# What Makes a Better Binder for a Fimbrial Protein from Citrobacter?

The target is a fimbrial protein from Citrobacter.

Target sequence: MGTHSQQTSTANLKLDCDADANINVTLTGTQNPDTADDSVLELSNQGDDKVAAGIGVQLLYNDTPLELNKMLNLKRSAGDQESFPITARYIQTKDKVRAGQANATATLNLTYQ

Starting binder sequence: NFFTIRVRIFINMYAFFLPGGHLYLYPQPIKLVTHPHYYGYEEEYESEEEWEKRVKEMEKEMKKENKEMEKMFKKMEEEYKKQ

Predicted complex (target, then binder):
């Protein structure tokens, strides 16, 4: 358990920041019910016959899984465009896995001060 | 002043078994739907209604991609059986 995929996908969120701005980031979504790890998202329609089973999704920043509902403070050294790369990977949550759709969604909330 | 951005993240993949029982995950590019909101000004850049419409449109696109992936992987499974 806890084995994660080698296949990943990355998106870059562009941030336009003032100098010395504080950026707070919070990930919200539904925790996968098959694990106590609060960085693992539930698959969309998990439980349906067409949906994969025994798999969850993690979103990573700087190679570190983002925990749901935990504020992350990003420190800025300069006031220009920055990139916030978000990487998605899959993680095994059960011994037996089933093929199928493996979709997930989450909301990222960013606040500037 | 206070500024927020809300980003809806969509992740689409299809999991299927290759011959020999190995699970393969076929990734699609992650989709982001961004809603900036700037407090302290009279105008917002985009209304909640407009943002929700874009989110729903992306949901429809992702469903179409899933159906196309399902068809593709069913054809691949059939071709593997003929080998």
């Amino acid at each position: 358990m806890g084995t994660h995929s080698q296949q990943t996908s990355t998106a870059n969120l562009k941030l336009d920041c003032d100098a010395d701005a504080n950026i707070n980031v919070t990930l919200t979504g539904t925790q996968n019910p098959d694990t106590a790890d609060d960085s693992v998202l539930e698959l969309s329609n998990q439980g349906d016959d067409k949906v994969a089973a025994g798999i969850g999704v993690q979103l990573l920043y700087n190679d570190t899984p983002l925990e749901l509902n935990k504020m992350l403070n990003l420190k800025r050294s300069a006031g220009d465009q920055e990139s916030f790369p978000i990487t998605a990977r899959y993680i095994q949550t059960k011994d037996k896995v089933r093929a199928g759709q493996a979709n997930a969604t989450a909301t990222l909330n960013l606040t500037y001060q | 002043n206070f500024f927020t951005i809300r980003v809806r993240i969509f992740i689409n993949m299809y999991a299927f078994f290759l011959p020999g029982g190995h699970l393969y995950l076929y990734p699609q590019p992650i989709k982001l739907v961004t809603h900036p909101h700037y407090y302290g000004y009279e105008e917002e850049y985009e209304s909640e209604e407009e943002w929700e419409k874009r989110v729903k449109e992306m949901e429809k696109e992702m469903k179409k991609e899933n159906k196309e992936m399902e068809k593709m992987f069913k054809k691949m499974e059939e071709e593997y059986k003929k080998q």

Every structure and every outcome below is computed, not measured, so all statements about binding are predictions.

## I9→A

I9 sits in the binder's first strand. Its backbone hydrogen-bonds to the target's T105 and pairs with the backbone of the target's A106. The edit trims the side chain to alanine. Is this mutant predicted to bind the target worse than the starting design?

Yes, it is predicted to be worse, and the starting design stays the best so far. A9 keeps the pairing with A106 but loses the bond to T105. Elsewhere, the binder's F17 and I30 gain small contacts, which evidently don't compensate. Alanine's smaller nonpolar surface is a likely part of the reason.

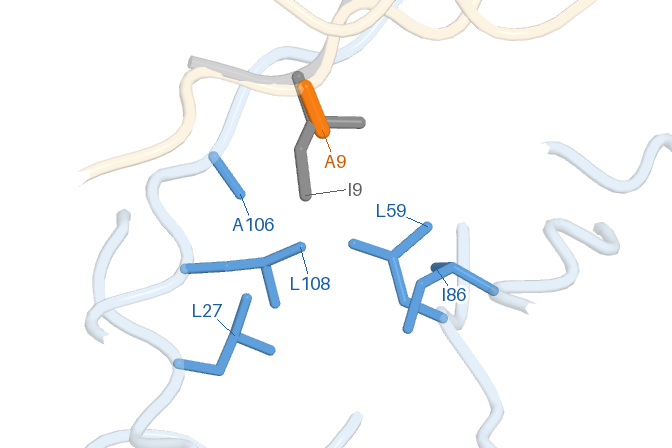
Close-up of I9→A, with the old side chain in gray, the new one in orange, and the target's L27, L59, I86, A106 and L108 in blue. Dashes in these pictures mark polar contacts in a single prediction; some don't hold up in repeat predictions, and the text doesn't count them.

## I9→Q

The same residue, with the same backbone bonds to the target's T105 and A106, now becomes glutamine, which is longer than alanine but polar. Is predicted binding preserved in this mutant?

No, it is greatly reduced, and the edit is dropped. The model no longer settles on a trustworthy placement of the binder, so there are no new contacts to read. A polar side chain probably suits this position poorly.

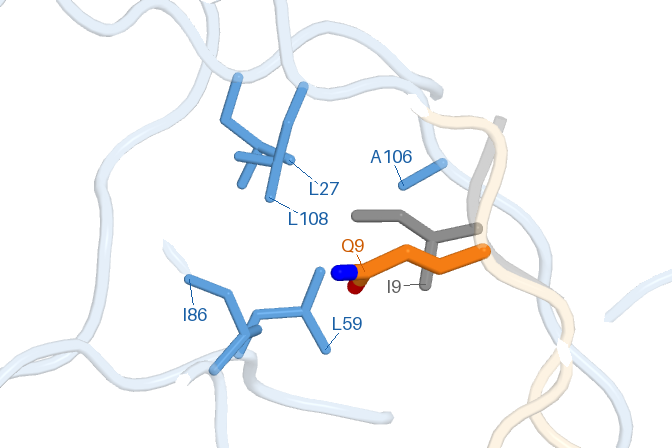
Close-up of I9→Q, with the target's L27, L59, I86, A106 and L108.

## F10→L

F10, next along the first strand, comes only marginally close to the target's A104 and T105. The edit swaps its aromatic ring for a smaller, still nonpolar side chain. In terms of predicted binding, is this mutant an improvement or a regression?

An improvement, so L10 is carried forward. L10 now rests against the target's T105. Yet other binder residues lose contacts: I5 with L110, R6 with T107, and R8 its hydrogen bond to T105. The contact list therefore doesn't fully explain the gain; a less bulky side chain may simply fit better here.

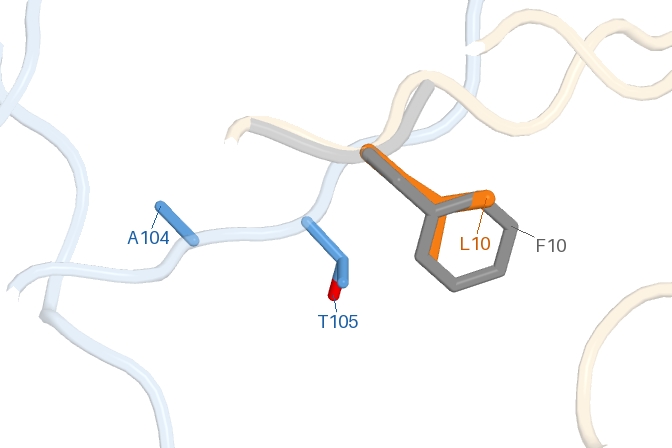
Close-up of F10→L, with the target's A104 and T105.

## I30→V

I30 lies in a loop of the binder. Its backbone hydrogen-bonds to the target's S9, and its side chain lies against S9, T10, A11 and A88. Valine is slightly smaller and equally nonpolar. Does the edit compromise predicted binding relative to the best design so far?

No, it roughly matches it, and I30 stays. V30 keeps the bond to S9 and touches S9 and A11, but not T10 or A88. Meanwhile the binder's I9 reaches the target's I86, and I11 reaches V57. Keeping a nonpolar side chain probably matters more here than its exact size.

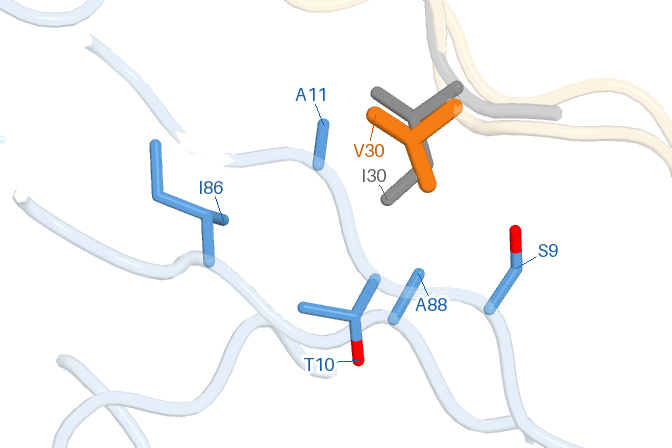
Close-up of I30→V, with the target's S9, T10, A11, I86 and A88.

## F3→M + N66→H

F3, in the first strand, pairs backbone to backbone with the target's Y112 and also lies against it. N66, on the binder's helix, touches the target's Q101 and hydrogen-bonds to N103. Both change at once. Would you expect this mutant to be predicted an improvement on the best design so far?

No, it is a step backward, and neither edit is kept. M3 retains both contacts with Y112, and H66 retains those of N66 while also touching N103 more closely. The binder's N12 loses its hydrogen bond to N103. Losing the aromatic ring at position 3 may hurt, but the contacts don't show it, and the two edits can't be separated.

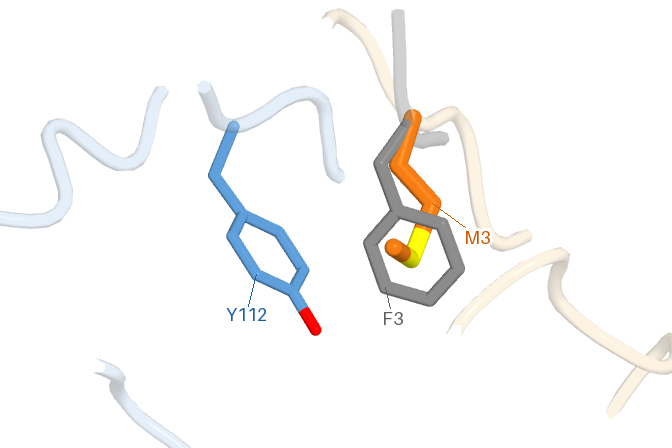
Close-up of F3→M, with the target's Y112.

## M62→E

M62, on the helix, lies against the target's N103. The edit replaces a nonpolar side chain with a negatively charged one. Does predicted binding to the target go down?

No, it stays about level, and M62 remains. E62 is only marginally near N103, but the binder's E70 now forms a salt bridge with the target's K50. That charge pairing may offset the weaker contact.

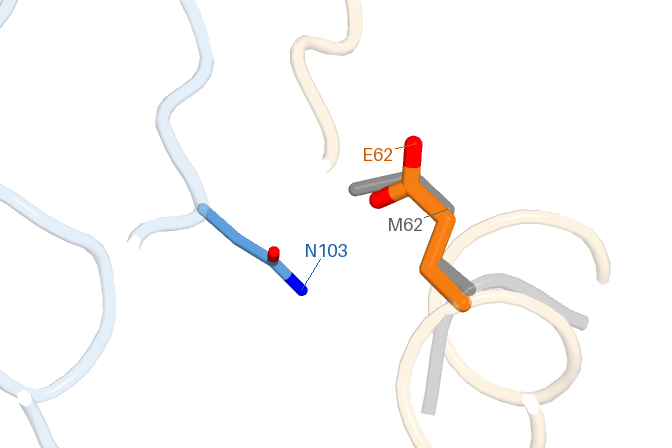
Close-up of M62→E, with the target's N103.

## I9→L

In the best design so far, I9 touches the target's L59 and pairs with the backbone of A106. Leucine has the same size and is also nonpolar. Is this mutant predicted to be worse at binding?

No, it is about equivalent, and I9 stays. L9 keeps the pairing with A106 and now touches the target's L108 instead of L59, while the binder's N12 loses its hydrogen bond to N103. The similar size and nonpolar character of the two side chains probably explain the tie.

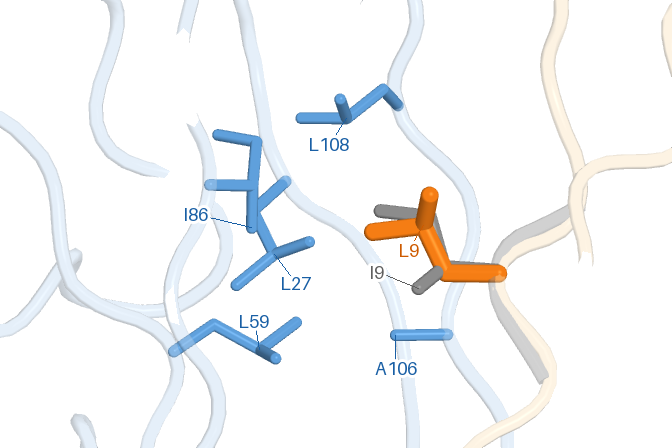
Close-up of I9→L, with the target's L27, L59, I86, A106 and L108.

## Y14→D + L23→I

Y14, in the first strand, lies against the target's G100 and Q101. L23, in the second strand, lies against V97. One edit brings in a small, charged side chain; the other is a near-neutral swap between nonpolar ones. Is predicted binding preserved?

No, it is reduced, and both edits are dropped. D14 hardly reaches G100 and Q101, while I23 still touches V97. The binder's I11 gains V57, and N12 loses its bond to N103. The lost tyrosine surface is a plausible cause, though the pair was not tested apart.

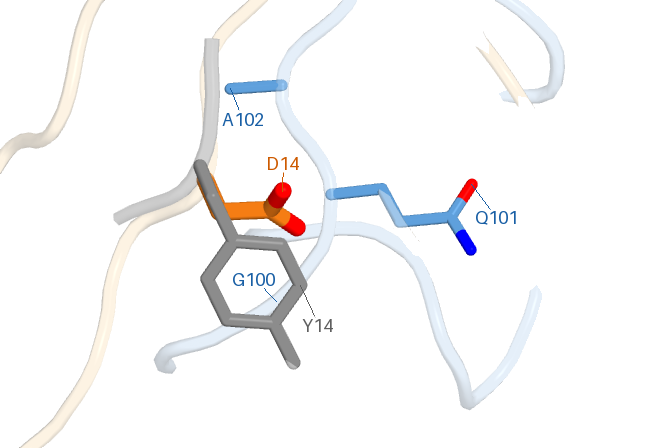
Close-up of Y14→D, with the target's G100, Q101 and A102.

## F3→Y + F16→L

F3 pairs with and lies against the target's Y112, as before. F16, also in the first strand, comes only marginally near A99. The first edit keeps the aromatic ring and adds a hydroxyl; the second removes a ring. Is this mutant predicted to be an improvement or a regression?

Neither; it performs about on par, and the best design so far is unchanged. Y3 keeps both contacts with Y112, L16 is still only marginally near A99, and N12 loses its bond to N103. Retaining a ring at position 3 probably helps keep things level.

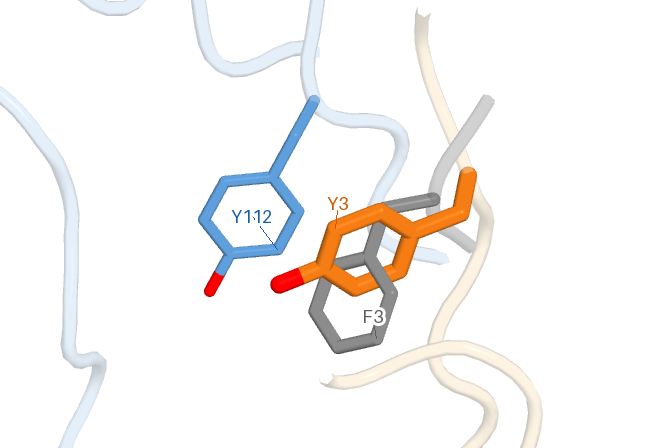
Close-up of F3→Y, from the mutant that also carries F16→L, with the target's Y112.

## F3→Y

Here the tyrosine edit stands alone, again replacing a phenylalanine that pairs with and touches the target's Y112. Does it compromise predicted binding?

No, it approximately matches the best design so far, which keeps F3. Y3 holds the same contacts with Y112, and N12 again loses its bond to N103. The added hydroxyl appears to be tolerated, presumably because the aromatic ring remains.

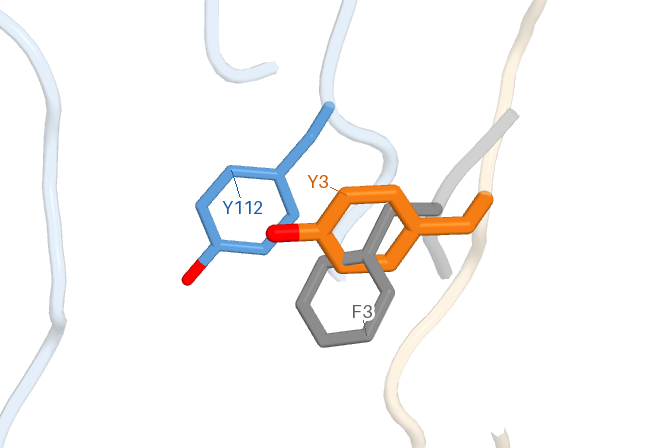
Close-up of F3→Y as a single edit, with the target's Y112.

## Q28→G

Q28, in the second strand, comes only marginally near the target's S9. The edit removes its side chain altogether. Would you expect this mutant to be predicted an improvement?

No, it is a step backward, and Q28 stays. G28's backbone does hydrogen-bond to S9, and the binder's I5 and M13 gain contacts with L110 and A88. Against that, I11 loses Y90 and N12 loses its bond to N103. This mixed picture doesn't clearly explain the result.

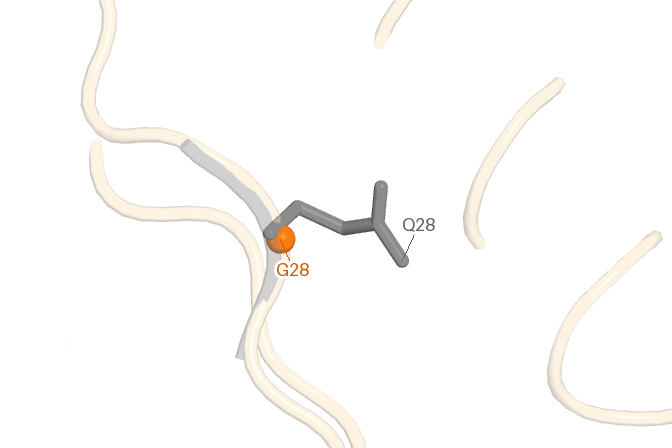
Close-up of Q28→G; no target residue is close enough to be drawn.

## L10→Y

L10, carried in the best design so far, rests against the target's T105. The edit puts a large aromatic side chain back at this position, this time with a hydroxyl. After it, does predicted binding go down?

Yes, it goes down, and L10 stays. Y10 still touches T105, and the binder's R6 even gains T107, so the contacts don't reveal the cost. Excess bulk is a reasonable guess.

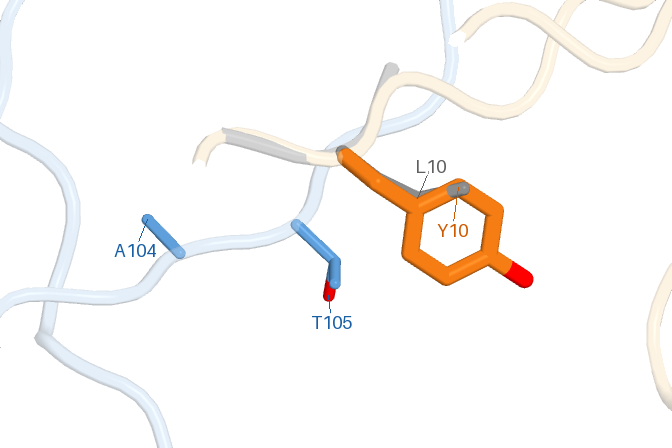
Close-up of L10→Y, with the target's A104 and T105.

## F2→K + L25→V

F2, in the loop before the first strand, is only marginally near the target's Y112. L25, in the second strand, lies against Y90. The edits bring in a long, positively charged side chain and a slightly smaller nonpolar one. Is this mutant predicted to be worse than the best design so far?

No, it is better, and both edits are carried forward. K2 now touches the target's T111, and V25 still touches Y90. The binder's I11 loses Y90 and A104, and N12 loses its bond to N103. The new contact from K2 may help, but the gain belongs to the pair.

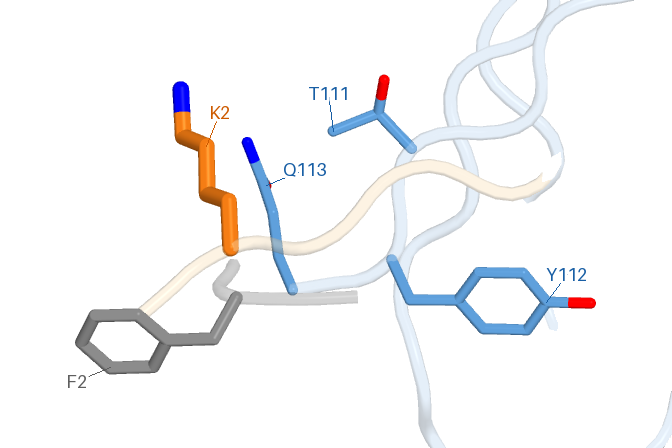
Close-up of F2→K, with the target's T111, Y112 and Q113.

## M13→G

M13, in the first strand, lies against the target's Y90 and pairs with the backbone of A102. The edit strips away the whole side chain. Is predicted binding preserved?

Preserved and improved, so G13 is carried forward. It keeps the pairing with A102, and its backbone now also hydrogen-bonds to Y90 and N103. The binder's I11 gains A104 and M62 gains N103, while L23 loses I55. Removing the bulky side chain probably allows a closer fit.

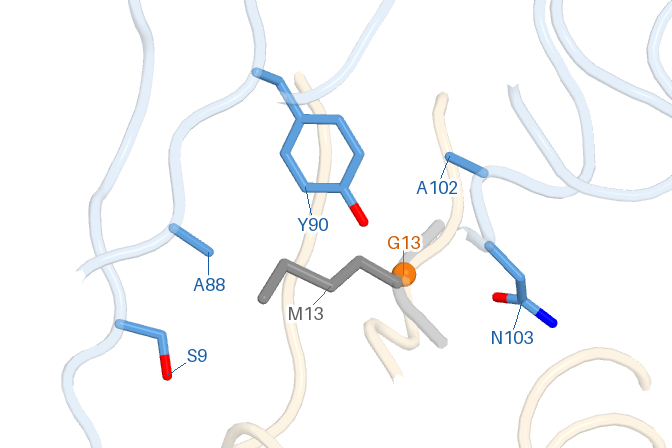
Close-up of M13→G, with the target's S9, A88, Y90, A102 and N103.

## G13→M + F17→Y

G13 makes the backbone bonds to the target's Y90, A102 and N103 just described. F17, further along the first strand, lies against V97 and A99. One edit restores methionine; the other adds a hydroxyl to an aromatic ring. Is this mutant predicted to be an improvement or a regression?

A regression, so G13 and F17 both stay. M13 touches Y90 and pairs with A102, but the backbone bonds to Y90 and N103 are gone. Y17's side chain hydrogen-bonds to the backbone of V97 and still touches A99. The binder's E70 gains a salt bridge with K50, whereas I11 loses L59 and A104, and M62 loses N103. The bulk returned at position 13 is a likely contributor; the share due to F17→Y is unknown.

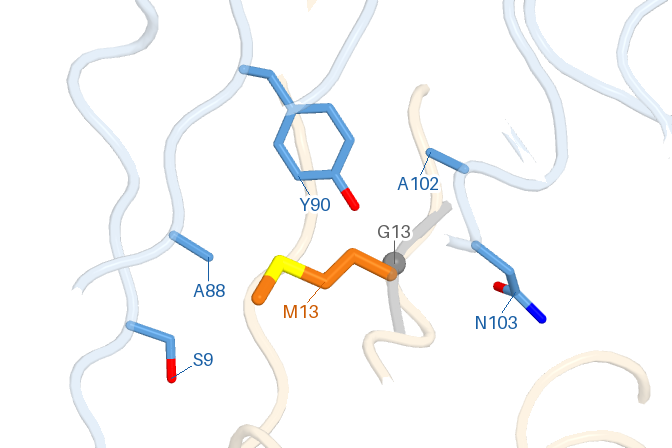
Close-up of G13→M, with the target's S9, A88, Y90, A102 and N103.

## N12→Y + Q28→W

N12, in the first strand, hydrogen-bonds to the target's N103. Q28, in the second, is only marginally near S9. Both become large aromatic residues. Does this compromise predicted binding?

Yes, it does, and neither edit is kept. Y12 touches N103 without the hydrogen bond, and W28 gets no closer to S9. On the helix, M62 loses N103 and N66 loses Q101. The added bulk may disturb these neighbors, but the edits can't be judged separately.

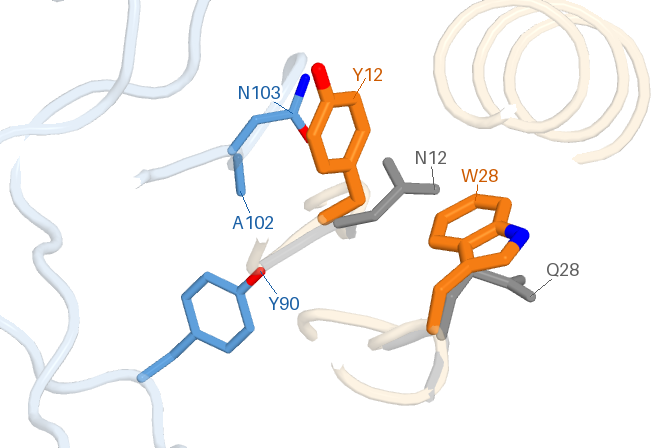
Close-up of N12→Y and Q28→W, with the target's Y90, A102 and N103.

## L23→G

L23, in the second strand, lies against the target's V97 and A99. Glycine leaves no side chain to do so. Would you expect this mutant to be predicted an improvement on the best design so far?

No, it is a step backward, and L23 stays. G23 makes no lasting contact with the target. The loss of nonpolar surface against V97 and A99 is the likely reason.

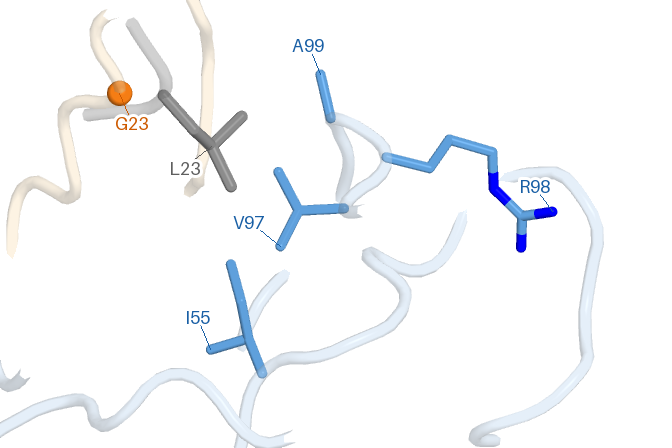
Close-up of L23→G, with the target's I55, V97, R98 and A99.

## The best design overall

The best design carries F2→K, F10→L, M13→G and L25→V, and is predicted to bind far better than the starting design.

Final binder sequence: NKFTIRVRILINGYAFFLPGGHLYVYPQPIKLVTHPHYYGYEEEYESEEEWEKRVKEMEKEMKKENKEMEKMFKKMEEEYKKQ

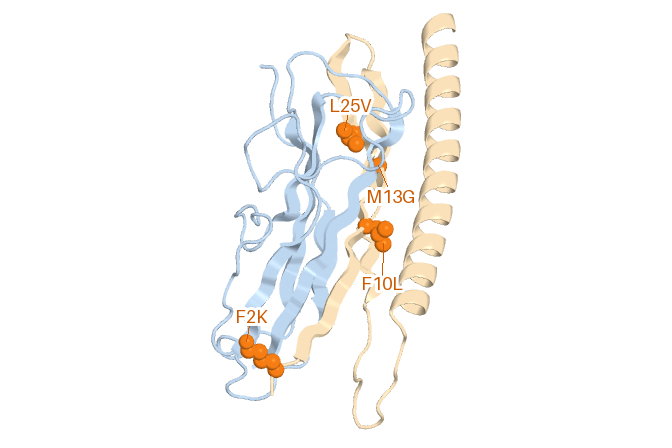
The whole final complex, with the target in pale blue, the binder in pale orange, and the side chains that differ from the start as orange spheres.

## What this target wants from a binder

The predictions favor a binder whose first strand pairs, backbone to backbone, with the target's stretch from G100 to Y112. In the final model, positions 3, 5, 7, 9, 11, 13 and 15 carry that pairing.

Along this strand, position 9 favors a sizeable nonpolar side chain: isoleucine and leucine are about equal, alanine is worse and glutamine far worse. Position 10 favors leucine over the aromatic phenylalanine and tyrosine. Position 13 favors glycine over methionine. Position 3 accepts phenylalanine or tyrosine; methionine was tried only alongside another edit, so its poor showing is less certain. I11 was never edited, but it touches V57, L59, A88, Y90 and A104, which argues for keeping it nonpolar.

Around the strand, position 23 favors leucine over glycine, to cover V97 and A99. Position 30 accepts isoleucine or valine near S9 and A11. Position 28 favors glutamine over glycine, for reasons the contacts leave unclear. Lysine at position 2 and valine at position 25 are favored as a pair. On the helix, position 62 tolerates either methionine or glutamate.

What to avoid, on these predictions, is a polar or shortened side chain at position 9, an aromatic at position 10, bulk at position 13, and an empty position 23. Aspartate at position 14 and large aromatics at positions 12 and 28 also look unfavorable, but each was tested only in combination, so those warnings are weaker.